The target is 6-O-methylguanine-DNA methyltransferase from Geotrichum candidum.

Target sequence: MVSDEAAQHYQLIYAAVRAVPAGRVTTYGRIAALTGRPRNARQVGYALKHLPRAEATTTTHFSTANVPWWRIIGSGGIVSMREAVADRDRQVEALQAEGVEVNGYKVDMRQYEWVLSQAQEEAVIDRLVSLE

Starting minibinder, 94 residues: MSKKKKKKKEEKELKALLKKLNTVESMKKYIKERSEGDEEAEEIFKDLLANDAAFRFQLRKGIKKAVEKKVKEGNAFEFVYNFMLKEQKKNNEQ

All the structures and binding outcomes here are computed predictions, and none has been measured.

The first trial is Ser26→Asn, in the binder's second helix. Versus the incumbent (the best design so far, here the starting one), this variant is probably the weaker binder. Ser26 has no lasting contact with the target, and the variant cannot be placed on it reliably, so the contacts don't explain the loss.

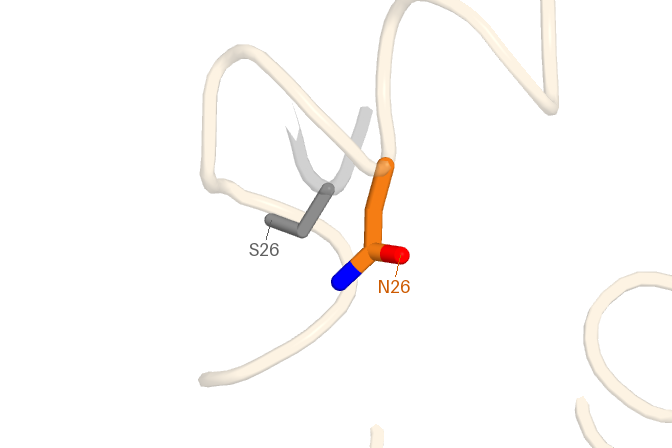
Ser26→Asn on the earlier design's pose, with the old side chain gray and the new one orange; target residues, blue in close-ups, are too distant to appear. In every panel, a dashed line is a polar contact in that particular model; the text counts only contacts that most of the models share.

Making Glu10→Lys and Leu17→Lys in helix 1, with Val24→Glu and Glu25→Lys in helix 2, is predicted to loosen the binder's hold. Of the original residues, only Val24 even grazes the target, at Gln118. No clear binding mode emerges afterward. Trading hydrophobic side chains for charged ones might disturb the binder's own fold, but that is a guess.

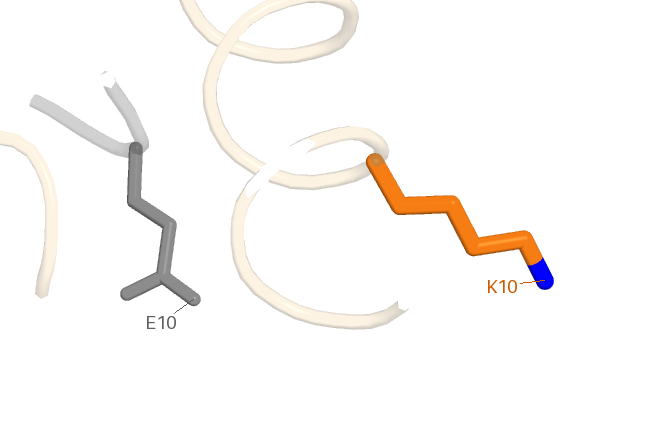
Glu10→Lys, with no target residue near enough to draw.

Following Phe57→Gln in helix 4, the modelled complex shows impaired binding. The phenyl ring nestles among the target's Leu12, Thr35, Gly36, Ile125, Leu128 and Val129, a largely hydrophobic patch. With glutamine, the binder's placement becomes uncertain. A polar amide likely pays to shed its water here and gets little in return.

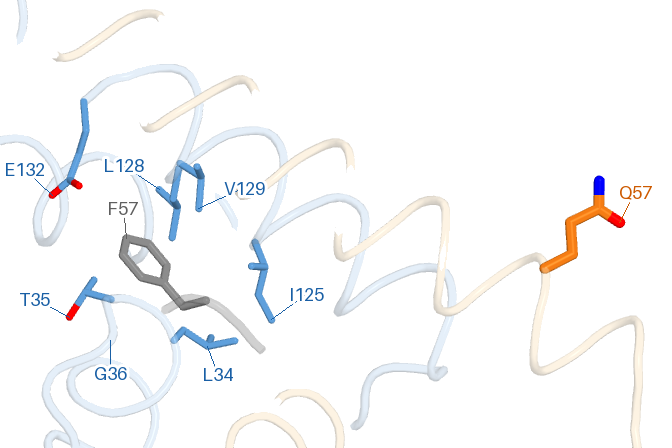
Phe57→Gln with target residues including Thr35, Gly36, Ile125, Leu128 and Val129.

For the variant combining Arg56→Asn, Gln58→Leu, Arg60→Pro and Asn91→Leu, the interface is expected to bind worse. In the incumbent, Arg56 forms salt bridges with target Glu121 and Glu122, and Arg60 with Glu122 and Asp126. Gln58, also in helix 4, and Asn91, in helix 5, hydrogen bond to the backbone of target Gly36. The variant, which finds no convincing fit, removes those bonding groups and puts proline inside a helix. Any of these changes could be responsible.

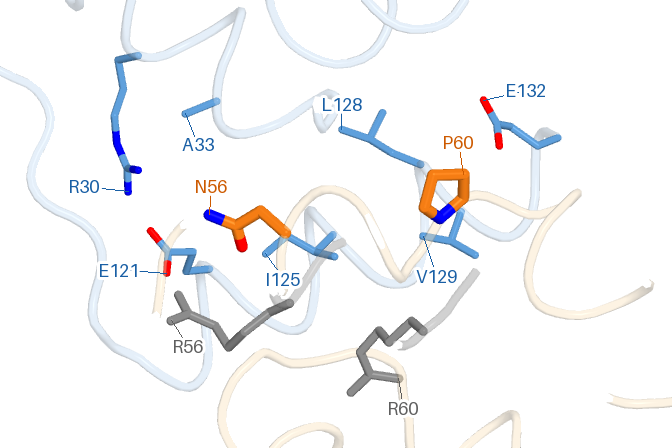
Arg60→Pro and Arg56→Asn with target residues including Glu121, Ile125 and Val129.

If Ala54→Lys, Phe57→Leu, Gln58→Ala and Lys64→Phe go ahead, all in helix 4, the incumbent is predicted to remain the better binder. Ala54 lies against target Ala33, Gly36 and Pro38, its backbone hydrogen bonded to that of Ala33, while Lys64 bonds to the backbone of target Val129. The new contacts are uncertain. Crowding at 54, a smaller anchor at 57 and missing hydrogen bond donors at 58 and 64 are all plausible costs.

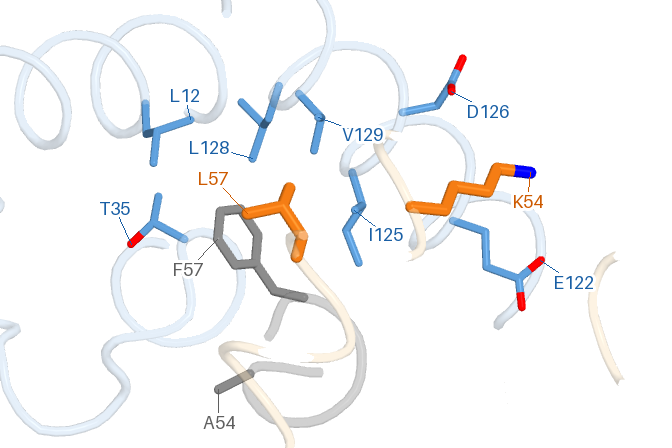
Phe57→Leu and Ala54→Lys with target residues including Leu12, Thr35, Ile125 and Leu128.

By the model's reckoning, Arg60→Gln alone gives a weaker binder than the incumbent. Arg60 pairs with target Glu122 and Asp126 and leans on Val129, whereas the variant has no well-defined position on the target. Glutamine can still hydrogen bond, so this acidic stretch seems to favor arginine's charge, its reach or both.

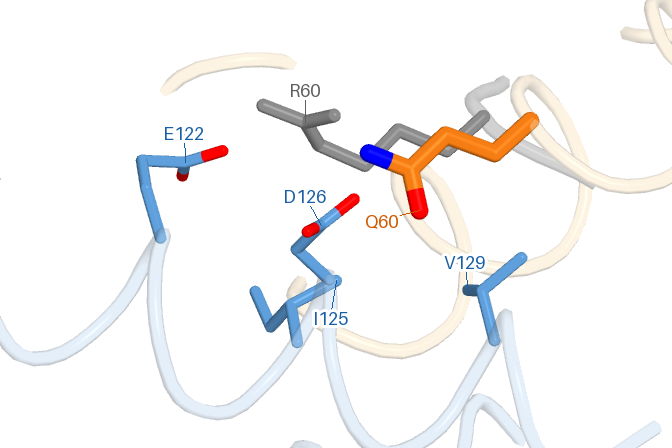
Arg60→Gln beside target Glu122, Ile125, Asp126 and Val129.

Versus the incumbent, a variant with Ala54→Val, Phe57→Tyr, Arg60→Gln and Lys61→Glu is predicted to be the weaker binder. Its contacts can't be resolved, and it includes the glutamine that just lost on its own. It also reverses the charge of Lys61, the helix 4 residue that forms a salt bridge with target Glu132. Branching at 54 and a hydroxyl at 57 may add to the trouble.

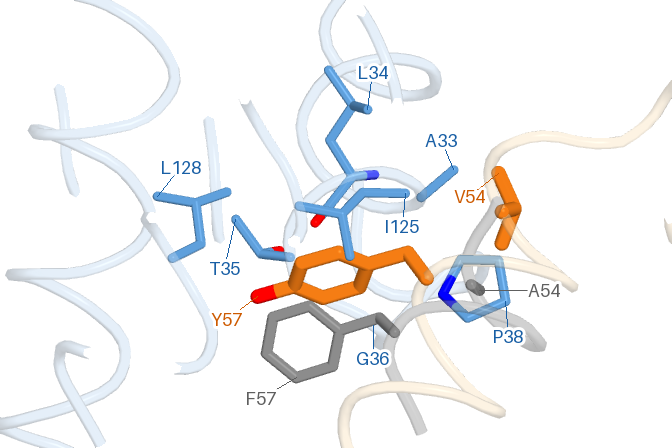
Phe57→Tyr and Ala54→Val with target residues including Ala33, Gly36, Pro38 and Ile125.

Arg56→Trp leaves the binder's computed hold on the target looser. An indole cannot replace arginine's salt bridges to target Glu121 and Glu122, and no dependable alternative arrangement appears. Aromatic bulk looks like a poor trade for positive charge when the neighbors are carboxylates.

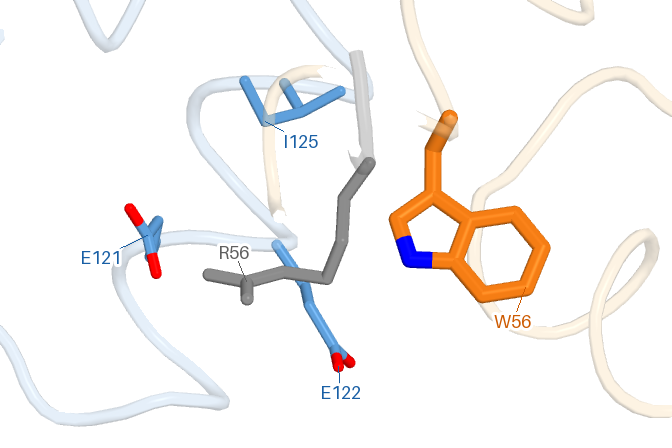
Arg56→Trp near target Glu121, Glu122 and Ile125.

Following Val24→Leu, Phe57→Tyr, Lys61→Asp and Asn91→Leu, the complex shows impaired binding in the prediction. Aspartate could repel target Glu132, which lysine attracted, and leucine's side chain cannot make Asn91's hydrogen bond to target Gly36. Tyrosine brings a polar group to the hydrophobic patch. With the swaps made together and the geometry unsettled, none can be singled out.

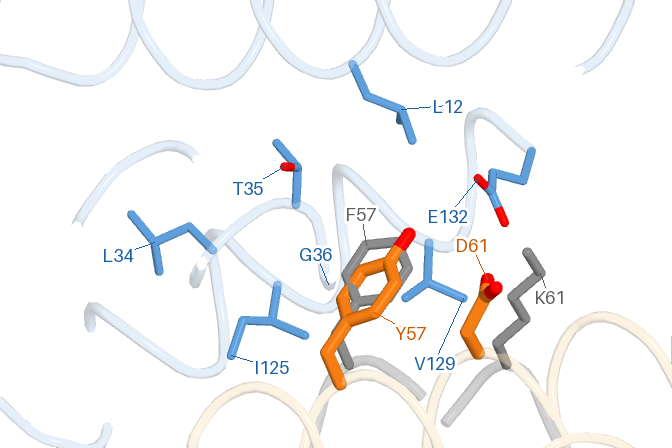
Phe57→Tyr and Lys61→Asp with target residues including Leu12, Ile125, Val129 and Glu132.

For the Lys90→Glu variant, the modelled interface binds worse. Lys90, in helix 5, forms a salt bridge with target Glu5. The variant's placement is unclear, but keeping the old one would bring acid close to acid, a likely reason for the loss.

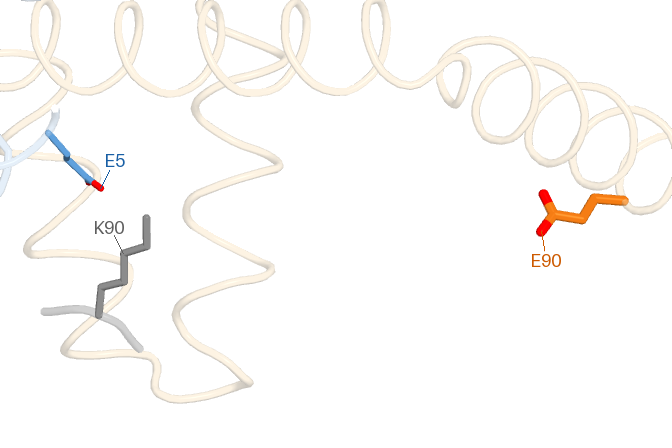
Lys90→Glu beside target Glu5.

If Phe57→Met goes ahead, the incumbent is expected to stay the better binder. Methionine keeps the position hydrophobic, yet the binder no longer settles clearly against target Leu12, Ile125, Leu128 and Val129. A flexible chain may fill that space less well than a broad, rigid ring.

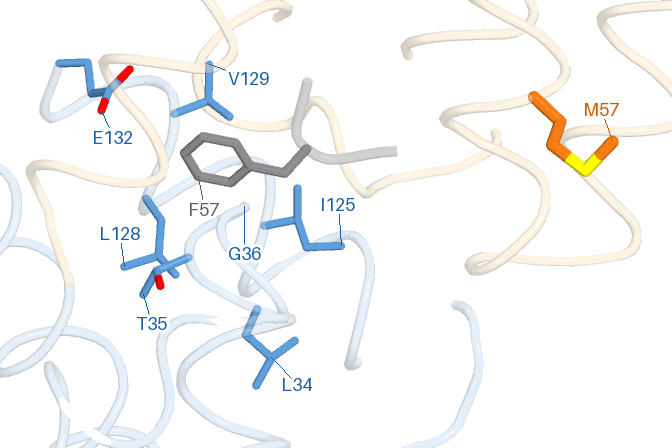
Phe57→Met with target residues including Thr35, Ile125, Leu128 and Val129.

By the model's reckoning, the Phe57→Thr variant is a weaker binder than the incumbent. No trustworthy contacts replace those of the ring. Threonine is short, partly polar and less at home in a helix. Taken with glutamine and methionine, it suggests that this patch wants both hydrophobicity and the right shape.

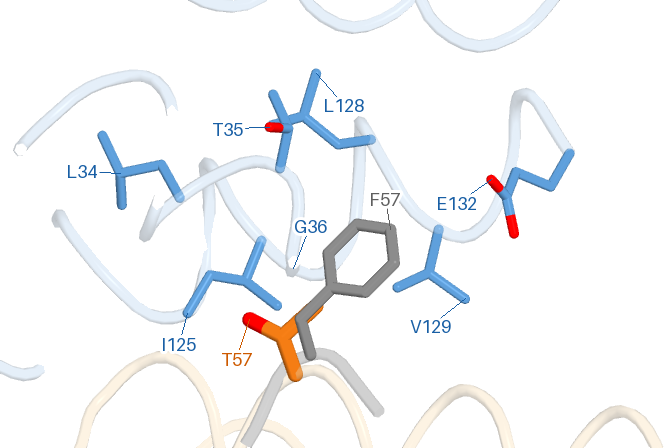
Phe57→Thr with target residues including Gly36, Ile125, Leu128 and Val129.

Versus the incumbent, the Ala54→Met variant is computed to be the weaker binder. Alanine's methyl group tucks against target Ala33, Gly36 and Pro38, where the chains come close enough for their backbones to hydrogen bond. Methionine yields no reliable fit, probably for lack of room. The starting design is still the incumbent.

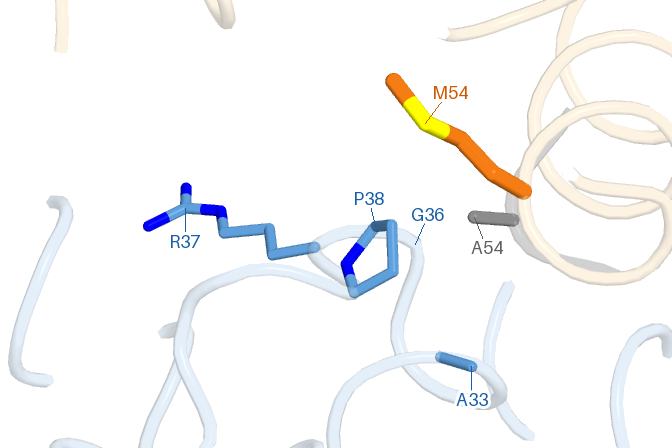
Ala54→Met next to target Ala33, Gly36, Arg37 and Pro38.

Together, Glu36→Lys, Asp47→Ala, Lys61→Leu and Asn91→Glu leave the binder's predicted hold far tighter, and all four are carried forward. Where Asn91 bonded to target Gly36, Glu91 lies along Arg37 and Arg39 in the same loop, making a salt bridge with Arg39 and a hydrogen bond to its backbone. Leu61 gives up the salt bridge to target Glu132 but still touches that residue and adds hydrophobic contact with Val129. Elsewhere, binder Arg56 now rests against target Ile125, and binder Lys90 against target Glu5.

The binder's positions 36, in a loop, and 47, in helix 3, have no persistent target contact before or after. That makes 61 and 91 the easier explanations, although this trial isolates neither.

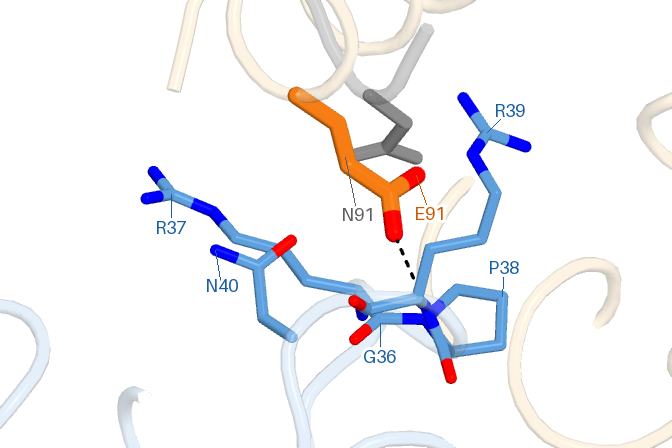
Asn91→Glu beside the target loop from Gly36 to Asn40.

Following Leu61→Pro, the modelled complex shows severely impaired binding relative to the new incumbent. Leucine's packing with target Val129 and Glu132 gives way to an ill-defined complex. Proline lacks the backbone NH a helix relies on, so it probably distorts helix 4, which also carries Phe57 and Arg60. Leucine stays.

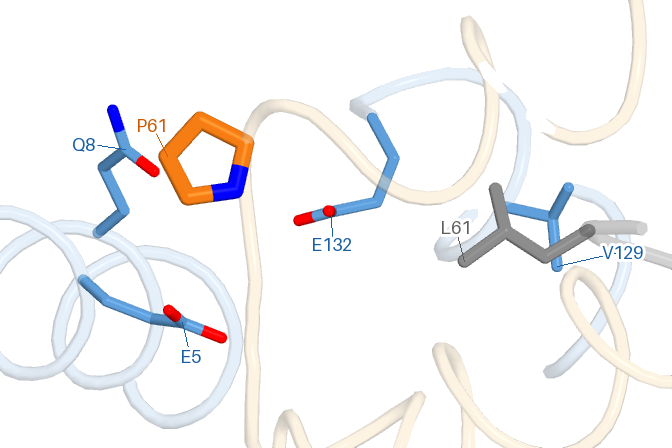
Leu61→Pro with target Glu5, Gln8, Val129 and Glu132.

For the Ala53→Arg variant, the interface is predicted to bind far better, making it the incumbent. Alanine, near the start of helix 4, touched only target Glu121. Arginine keeps that contact and adds a salt bridge to it, lies across target Ala33 and Leu34, and hydrogen bonds to the backbone of Arg30. Both its hydrocarbon stem and its charged tip find partners, which apparently outweighs the nearby positive charge of target Arg30.

The surroundings adjust too. Binder Ala47 meets target Arg39, while binder Gln58 packs against target Gly36 and binder Gln88 bonds to that glycine's backbone. Ala54 loses its backbone bond to target Ala33, and Arg56 its contact with target Ile125.

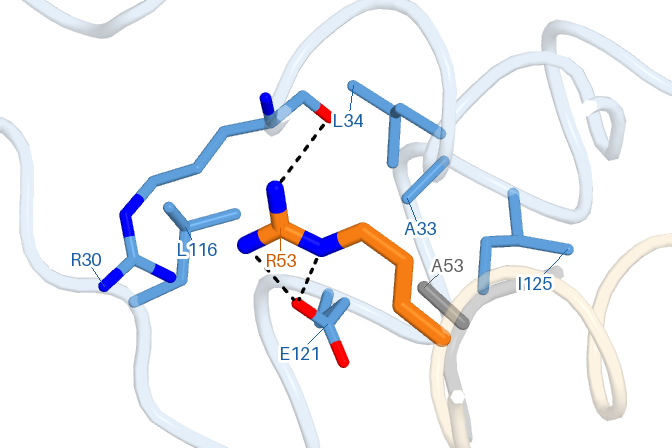
Ala53→Arg among target Arg30, Ala33, Leu34, Leu116, Glu121 and Ile125.

If Lys90→Glu goes ahead on this background, the incumbent is predicted to be the better binder, so lysine stays. This time the new contacts can be read: the salt bridge to target Glu5 becomes a close approach of negative charges, supporting the earlier inference. Binder Glu91 also loses its salt bridge to target Arg39, and Arg53 its bond to target Arg30, though Ala54 regains its backbone bond to target Ala33.

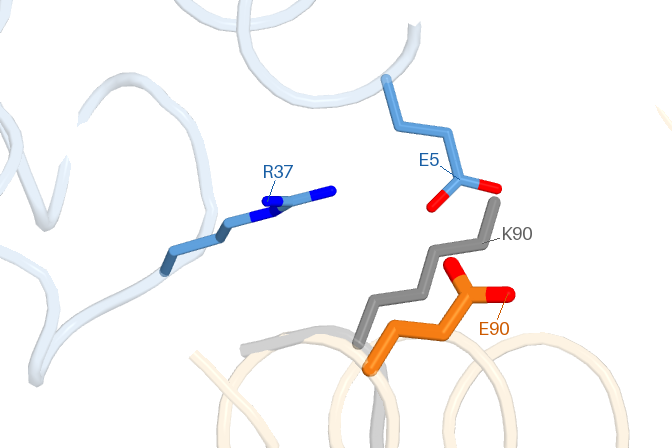
Lys90→Glu with target Glu5 and Arg37.

By the model's reckoning, the Ala54→Thr variant is a far weaker binder than the incumbent, and it is dropped. Alanine sits snugly against target Ala33, Gly36 and Pro38, while the threonine variant can't be positioned with any certainty. Even a modest branched side chain seems too much here, consistent with the methionine result.

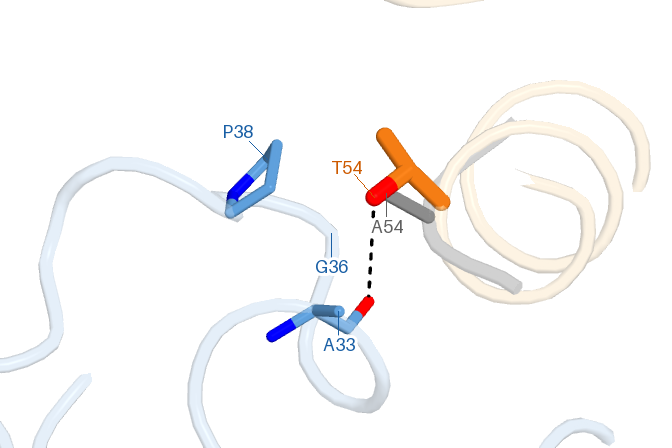
Ala54→Thr beside target Ala33, Gly36 and Pro38.

Versus the incumbent, the Glu91→Ala variant is predicted to be the stronger binder, and it takes over. Glu91 was touching target Arg37, Arg39 and Asn40, bonding to the backbones of Arg39 and Asn40, and pairing with Arg39's charge. Ala91 makes do with packing against Arg37 and a hydrogen bond from its own backbone to Asn40. Binder Asn92 also loses its bond to target Arg39.

The compensation appears in the binder's helix 3, where Glu43 gains a salt bridge and a backbone hydrogen bond to target Arg39, and Leu48 meets target Pro38. A smaller residue at 91 may free that loop to settle against helix 3. A salt bridge can evidently be dispensable when another partner is within reach.

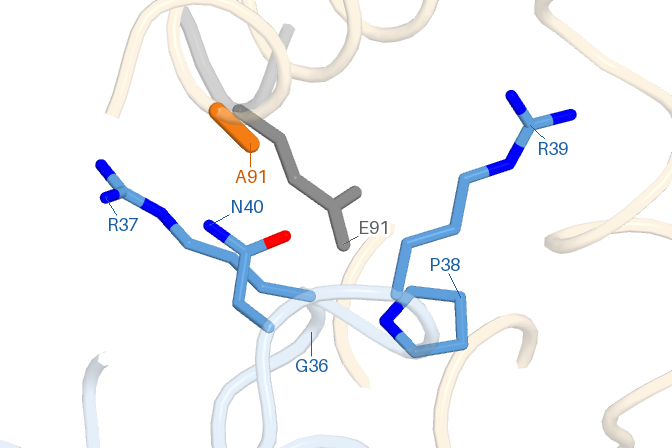
Glu91→Ala with target Gly36, Arg37, Pro38, Arg39 and Asn40.

The best design overall carries Glu36→Lys, Asp47→Ala, Ala53→Arg, Lys61→Leu and Asn91→Ala. It is predicted to bind far better than the starting design, with a confidently modelled interface.

Final sequence: MSKKKKKKKEEKELKALLKKLNTVESMKKYIKERSKGDEEAEEIFKALLANDRAFRFQLRLGIKKAVEKKVKEGNAFEFVYNFMLKEQKKANEQ

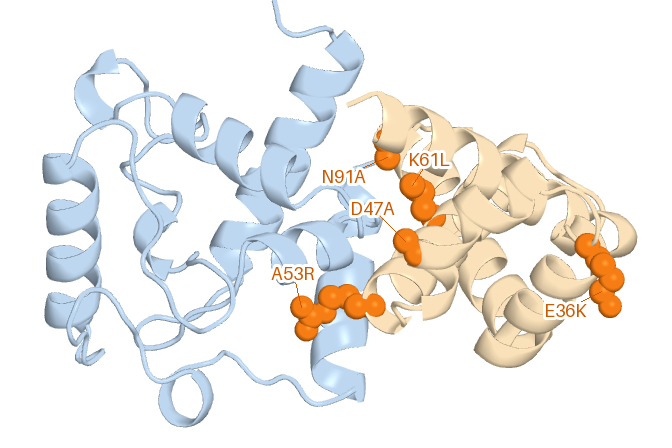
The whole final complex, with the target pale blue, the binder pale orange and side chains that differ from the start as orange spheres.

For this target, the predictions favor an interface carried by binder helix 4. Phenylalanine at 57 suits the patch around target Leu12, Ile125, Leu128 and Val129, and a small alanine at 54 suits the close approach to target Ala33, Gly36 and Pro38. Arginines at 53, 56 and 60 complement target Glu121, Glu122 and Asp126. Leucine at 61 fits beside target Val129, though its benefit was never isolated. Outside that helix, the predictions favor lysine at 90 near target Glu5, and alanine over glutamate at 91, with binder Glu43 engaging target Arg39. They argue against enlarging 54, replacing the ring at 57, removing the positive charge at 56 or 60, placing an acid at 90, or putting proline in helix 4.